Nanobody design against UPF0102 protein CVU49_06360

The target is UPF0102 protein CVU49_06360 from Candidatus Cloacimonadota.

Target sequence: MDKPIPNTLFKTGEKIAQAYLASHGYLILSNNFRRRTGEIDIIARTENTLVFVEVKTRSYHSINSALANVGYTKQKKISITAIEYINQFAELGNLQTRFDVIVVFYNSREDNYSVKHFIDAFLPVCDD

Starting nanobody, numbered sequentially along the chain: QVQLQESGGGLVQAGGSLRLSCAVSGSTFTWVIMDWYRQAPGKQRELVASLLVFGMTDYADSVKGRFTITRDNAKNTVYLQMNSLKPEDTAVYYCHAIIANREDLGVYNQYWGQGTQVTVSS

Here is the predicted structure of the unmutated complex.
């Protein structure tokens, strides 16, 4: 049975993801944006692109592209919640949108963290 | 080699104040996250306050409105101002830093201080 990730690791992972984005020129606009439709971990901007980021924190040694996967239901919740954000800040309406995943991996052997940033991890989910 | 040194702990009466300091030394880049943790005897270490390099702060619910984390970049030092202290604030307080690895972009190392005792008497 896998050990649960301590609450401090999840909070640290989200903070590291924000620091990573900021160090790469992103402006952090919001964190933990919640609506009845869902939650978005980080909302950031780079140039003319509004970026909605899902943060995953892992405590095992494996990093691969499967870690970037976000289930369809969660993609839909994030997509709808992103629309809620855009509608509340009309000045953002002309921006391109992008949905990213950041995986923060805790390496227990070296007692450090590493970050993988998956740009354009999924497209917005629209129901007809 | 990065080192963190806490100071400012001690004995104080309930309702009093203390200011903890964490001085960062070494030849590495500046920190990206600075935290204060505390650990009371027989309890797990808990996050008290966080400061991210771009200015965002976070606090444990038990200390909101009483504790404030700040920085002095000229002295490369982070502070924890603790007001309205209660006996339940008695603990060893640890400074914790996360610093981006200068050689591996996307790798973040963490560092801990030795701790400083805070004792609040009733």
């Amino acid at each position: 049975m896998d050990k649960p990730i301590p609450n401090t690791l999840f909070k640290t992972g989200e903070k590291i993801a924000q620091a990573y984005l900021a160090s790469h020129g992103y402006l952090i606009l919001s964190n933990n944006f919640r609506r009845r439709t869902g939650e978005i971990d980080i909302i950031a901007r780079t140039e003319n692109t509004l970026v909605f980021v899902e943060v995953k924190t892992r405590s095992y040694h494996s990093i691969n592209s499967a870690l970037a996967n976000v289930g369809y239901t969660k993609q839909k919740k994030i997509s709808i919640t992103a629309i809620e954000y855009i509608n509340q800040f009309a000045e953002l309406g002309n921006l391109q949108t992008r949905f990213d995943v950041i995986v923060v991996f805790y390496n227990s052997r070296e007692d450090n963290y590493s970050v993988k940033h998956f740009i354009d991890a999924f497209l917005p989910v629209c129901d007809d | 080699q990065v080192q963190l040194q806490e100071s400012g702990g001690g004995l104080v009466q309930a309702g009093g104040s203390l200011r903890l300091s964490c001085a960062v030394s070494g030849s590495t880049f500046t920190w990206v996250i600075m935290d204060w943790y505390r650990q009371a005897p027989g309890k797990q270490r808990e996050l008290v306050a966080s400061l991210l390099v771009f200015g965002m702060t976070d606090y444990a619910d038990s200390v909101k409105g009483r504790f404030t984390i700040t920085r002095d970049n000229a002295k490369n030092t982070v502070y924890l101002q603790m007001n309205s202290l209660k006996p339940e604030d008695t603990a060893v307080y640890y400074c914790h830093a996360i610093i981006a690895n200068r050689e591996d972009l996307g790798v973040y190392n963490q560092y801990w201080g030795q701790g400083t005792q805070v004792t609040v008497s009733s």

All structures and outcomes here are computed predictions, plausible but untested by experiment.

Step 1. Changing binder serine 50 to glycine, leucine 52 to valine, glycine 106 to threonine and asparagine 109 to aspartate leaves the ranking about level with the starting design, which remains the running best. Gly50 gives up a hydrogen bond to target Lys15, but binder Asp58 gains a salt bridge to that lysine, perhaps compensating. The other edited positions keep their contacts.

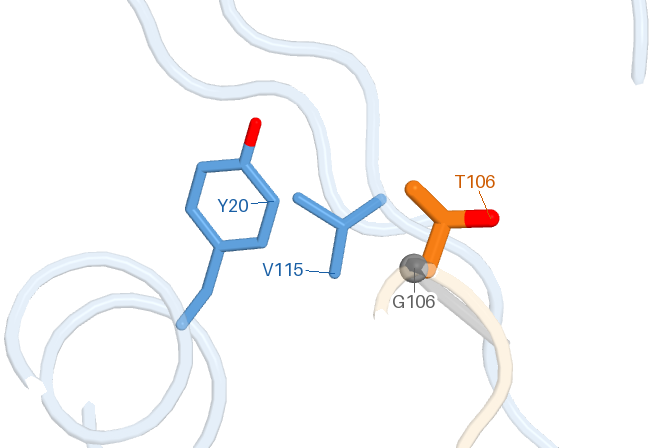
Glycine 106 to threonine near target Tyr20 and Val115, with the old side chain gray, the new one orange and target residues blue. In every panel, a dashed line is a polar contact in that particular model; the discussion ignores those that don't recur across predictions.

Step 2. With leucine 52 to serine, isoleucine 98 to methionine and valine 107 to phenylalanine, the binder ranks far lower. Its placement becomes uncertain, so the new contacts are unknown. Binder Leu52 and Ile98 originally rest against target Lys15 and Ile16, respectively, and disturbing that nonpolar packing may be the cost.

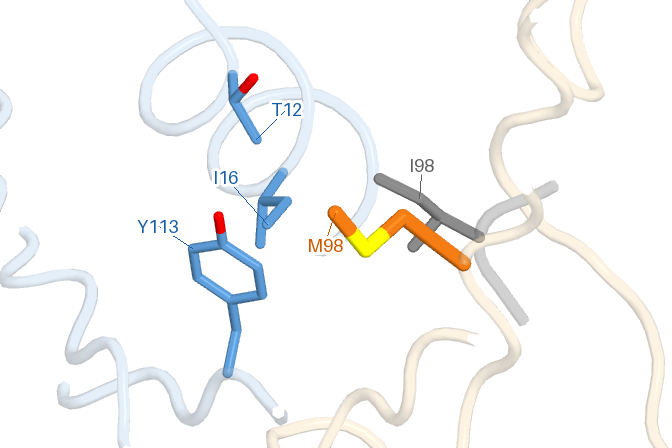
Isoleucine 98 to methionine, with target Thr12, Ile16 and Tyr113.

Step 3. The binder edits serine 50 to tyrosine, phenylalanine 54 to methionine and tyrosine 108 to phenylalanine together rank worse. Tyr50 trades the hydrogen bond to target Lys15 for packing. Met54 only grazes target Ile28, where phenylalanine covers Gln18, Ala22 and Ile28. Phe108 keeps the tyrosine's contacts and adds target Tyr20, so the visible losses lie in CDR2.

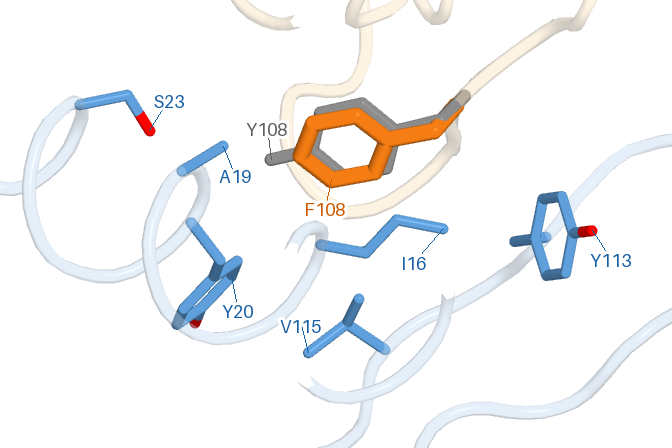
Tyrosine 108 to phenylalanine among target Ile16, Tyr20, Tyr113 and Val115.

Step 4. A binder carrying isoleucine 33 to threonine, phenylalanine 54 to leucine, glycine 106 to asparagine and tyrosine 108 to asparagine ranks much worse. It has no reliable position on the target. In the running best, binder Ile33 and Tyr108 both lean on target Ile16, and smaller polar replacements probably cover that hydrophobic residue poorly.

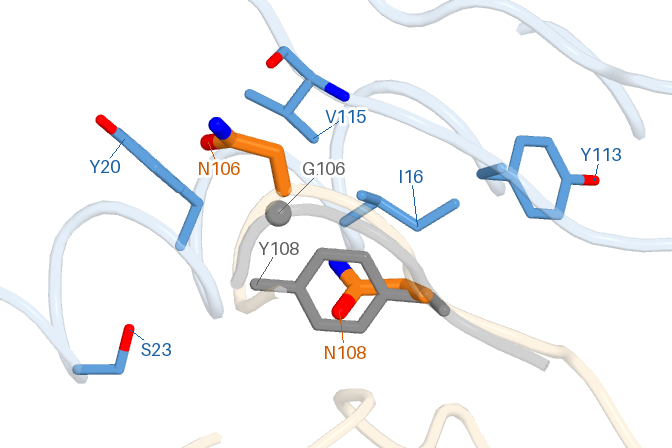
Tyrosine 108 and glycine 106, each to asparagine, near target Ile16, Tyr20 and Val115.

Step 5. Binder leucine 52 goes to isoleucine, glycine 106 to tryptophan and tyrosine 108 to glutamate, and the result ranks far lower. No dependable complex emerges. Glu108 would put a charge where a ring lies against target Ile16 and Val115, while Trp106 might crowd the backbone pairing with Val115.

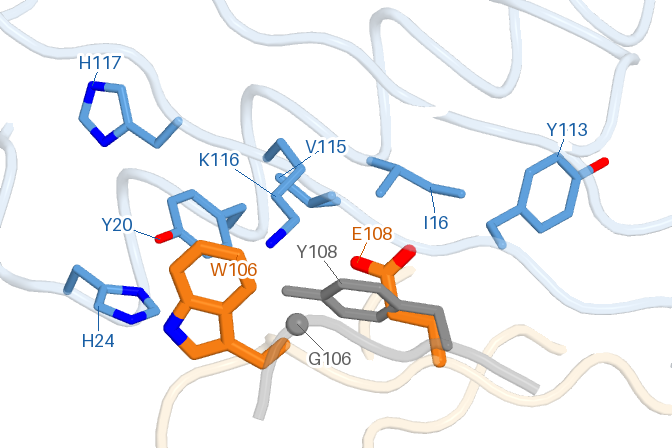
Glycine 106 to tryptophan and tyrosine 108 to glutamate, overlaid on the earlier pose beside target Ile16, Tyr20 and Val115.

Step 6. Combining valine 32 to leucine, isoleucine 98 to leucine, tyrosine 108 to lysine and glutamine 110 to glutamate makes the binder rank far worse. How it sits is unresolved. Lys108 would bring charge to the same hydrophobic patch, and Glu110 could repel target Asp111, the glutamine's hydrogen-bond partner.

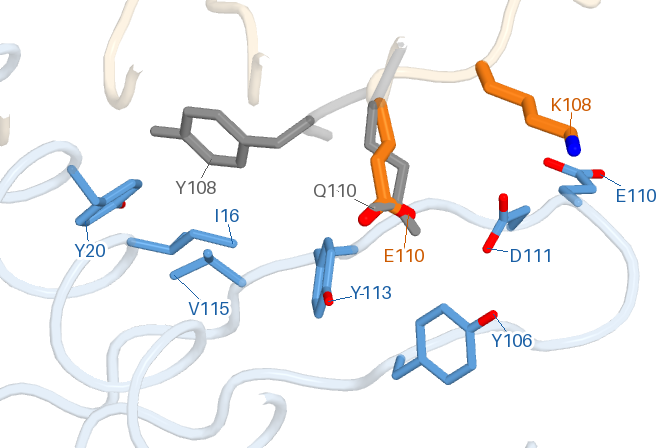
Tyrosine 108 to lysine and glutamine 110 to glutamate, overlaid on the earlier pose beside target Ile16, Asp111 and Val115.

Step 7. After serine 50 to aspartate, phenylalanine 54 to tyrosine and glycine 106 to serine, the binder ranks about the same, and the edits are not kept. Asp50 forms a salt bridge with target Lys15, and binder Tyr108 gains a hydrogen bond to the backbone of target Tyr20. Lost packing, between Tyr54 and target Gln18 and between binder Gln110 and target Asp111, may offset these gains.

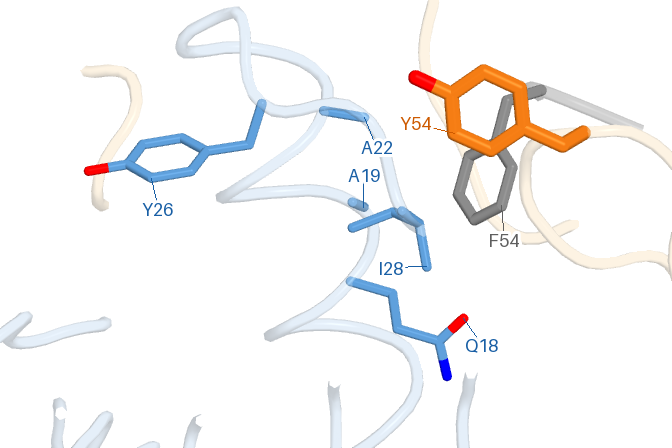
Phenylalanine 54 to tyrosine, with target Gln18, Ala22 and Ile28.

Step 8. Editing binder serine 50 to arginine, leucine 52 to methionine and asparagine 109 to aspartate gives a design that ranks much lower. Its orientation is too uncertain to assign contacts. Repulsion is a plausible cause, since Arg50 replaces a hydrogen-bond partner of target Lys15 with another positive charge.

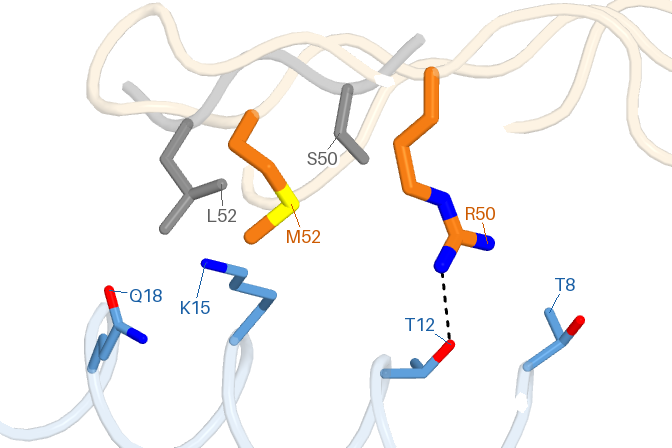
Leucine 52 to methionine and serine 50 to arginine near target Thr12, Lys15 and Gln18.

Step 9. With tryptophan 31 to isoleucine, valine 32 to alanine, methionine 56 to arginine and leucine 105 to aspartate, the binder ranks higher and becomes the running best. Arg56 hydrogen-bonds to target Asn31, which methionine only brushes, and Asp105 replaces packing against target His24 with a hydrogen bond. Ala32 eases off target Ala19, and binder position 31 has no lasting contact either way. The new polar pairings may explain the gain, though no edit is isolated.

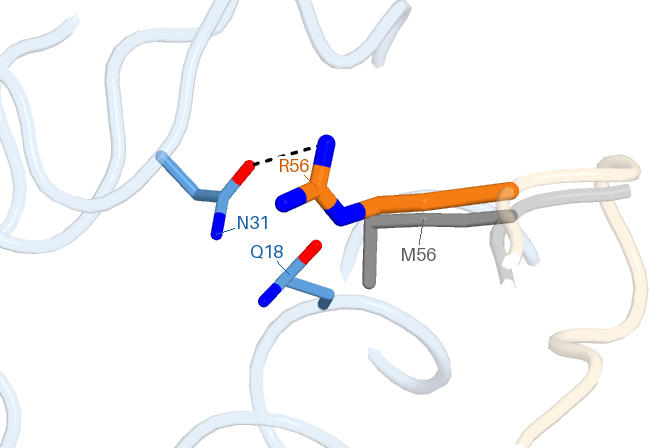
Methionine 56 to arginine, with target Gln18 and Asn31.

Step 10. The new running best takes aspartate 35 to asparagine, serine 50 to tyrosine, leucine 52 to tryptophan and asparagine 109 to glycine, and the variant ranks far worse. Tyr50 and Trp52 both pack against and hydrogen-bond with target Lys15, so the contacts do not readily explain the size of the drop. Asn35 does remove a negative charge near that lysine, and Gly109 loses the hydrogen bond to target Asn112.

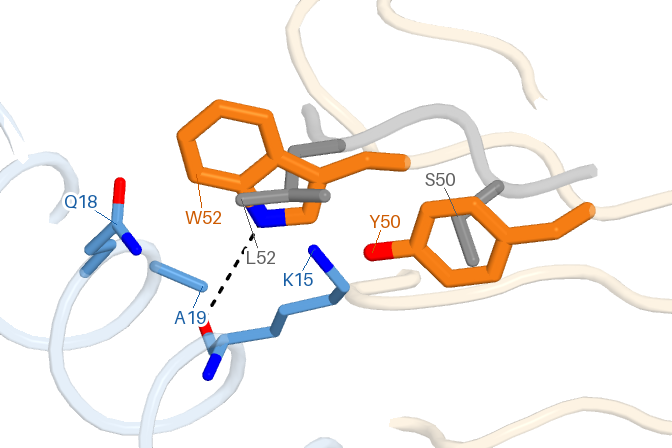
Leucine 52 to tryptophan and serine 50 to tyrosine beside target Lys15, Gln18 and Ala19.

Step 11. Together, binder leucine 52 to isoleucine, arginine 56 to lysine, glycine 106 to leucine and valine 107 to arginine rank lower. Lys56 keeps the charge but loses the hydrogen bond to target Asn31, and binder Phe54 comes away from target Gln18 and Ile28. New packing, by Ile52 on target Ala19 and Leu106 on target Tyr20, apparently does not compensate.

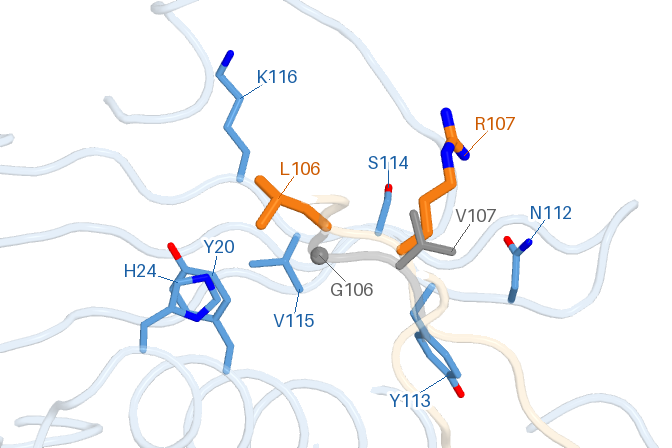
Glycine 106 to leucine and valine 107 to arginine near target Tyr20, Tyr113, Ser114 and Val115.

Step 12. When leucine 52 changes to arginine, arginine 56 to glutamine, aspartate 105 to arginine and asparagine 109 to aspartate, the binder ranks much worse. Arg52 sets a positive charge close to target Lys15, and the hydrogen bonds to target Asn31 and His24 disappear. Both effects likely contribute, whereas Asp109 still bonds to target Asn112.

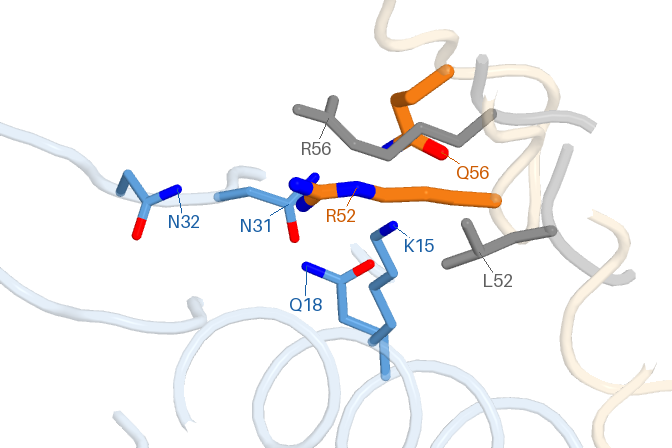
Leucine 52 to arginine and arginine 56 to glutamine, with target Lys15, Gln18 and Asn31.

Step 13. A binder with arginine 56 to aspartate, glycine 106 to alanine and tyrosine 108 to phenylalanine ranks worse. The edited positions keep their contacts, including the hydrogen bond to target Asn31. Elsewhere, some packing is lost at target Gln18 and Asp111 and gained at His24 and Tyr113. These shifts offer no clear explanation.

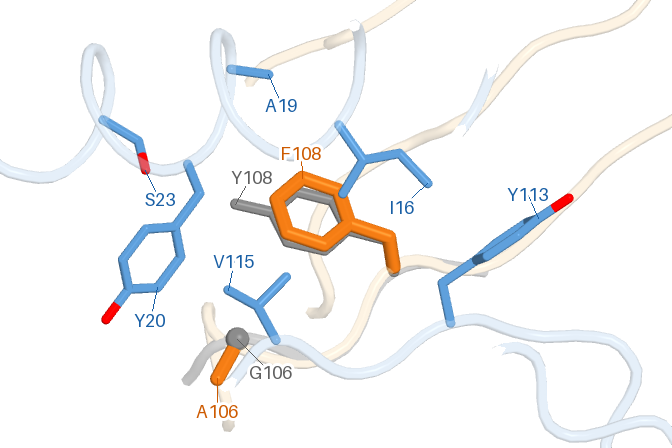
Tyrosine 108 to phenylalanine and glycine 106 to alanine among target Ile16, Tyr20, Tyr113 and Val115.

Step 14. Binder threonine 30 to arginine, isoleucine 33 to valine and phenylalanine 54 to proline leave the rank essentially unchanged, so the running best stands. Pro54 gives up the ring's packing on target Gln18, Ala22 and Ile28, Val33 no longer reaches target Ile16, and Arg30 only skims target Ser23. Binder Asn109 also loses its bond to target Asn112. The aromatic ring at binder position 54 thus seems dispensable.

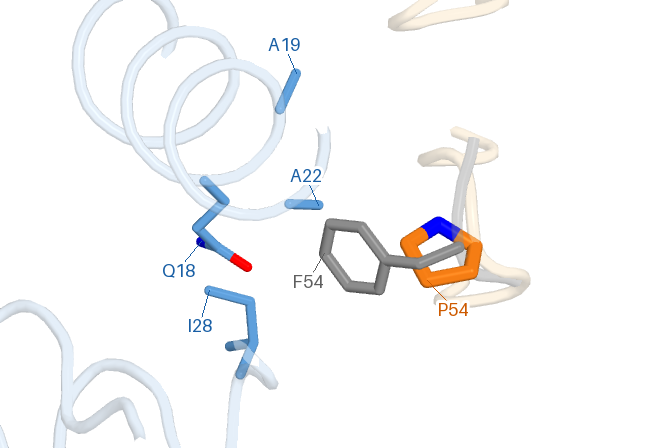
Phenylalanine 54 to proline, with target Gln18, Ala19, Ala22 and Ile28.

Step 15. With leucine 52 to isoleucine, phenylalanine 54 to proline and valine 107 to leucine, the binder ranks better, and the edits are kept. Ile52 stays against target Lys15 but leaves Gln18, and Pro54 makes no stable contact. The longer Leu107 packs against target Asn112, which loses its hydrogen bond from binder Asn109, while binder Arg56 settles onto target Ile28. Proline may make room for that arginine, but the gain belongs to the combination.

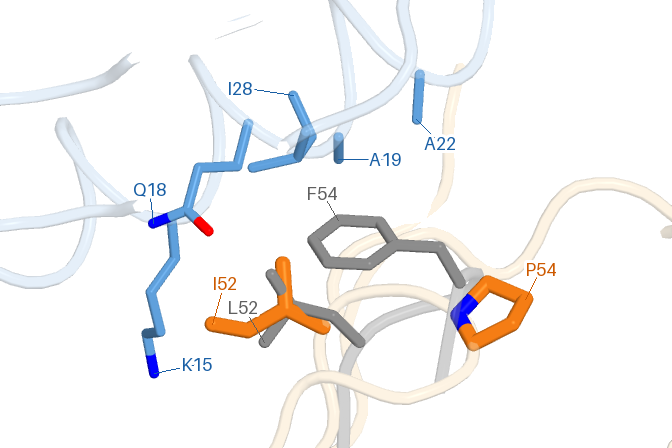
Leucine 52 to isoleucine and phenylalanine 54 to proline near target Lys15, Gln18, Ala22 and Ile28.

The best design overall carries the edits of steps 9 and 15. It ranks far higher than the start, and its interface is predicted with confidence.

Final sequence: QVQLQESGGGLVQAGGSLRLSCAVSGSTFTIAIMDWYRQAPGKQRELVASLIVPGRTDYADSVKGRFTITRDNAKNTVYLQMNSLKPEDTAVYYCHAIIANREDDGLYNQYWGQGTQVTVSS

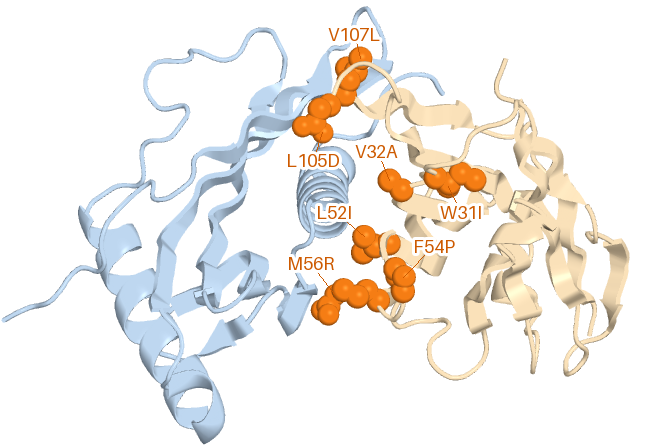
The whole final complex, with the target pale blue, the binder pale orange and side chains that differ from the start as orange spheres.

The predictions favor a binder that surrounds Lys15 on the target's helix with acidic Asp35, a small residue such as Ser50, and aliphatic Ile33 and Ile52. This suits lysine's charged tip and nonpolar stem. Binder Ile33, Ile98 and Tyr108 cover target Ile16, and the Tyr108 ring also reaches target Tyr20 and Val115. In CDR3, the backbones of Gly106 and Tyr108 pair with the target's strand at Val115 and Tyr113.

Around this core, the predictions favor binder Arg56 for hydrogen bonds to target Gln18 and Asn31, Asp105 facing target His24, Gln110 facing target Asp111, and nonpolar Leu107 against target Asn112. Binder position 54 need not touch the target.

They disfavor arginine or bulky aromatics at binder positions 50 and 52, charged or small polar residues at 108, and replacing Arg56. Each of these appears only alongside other edits, so the individual preferences are inferences.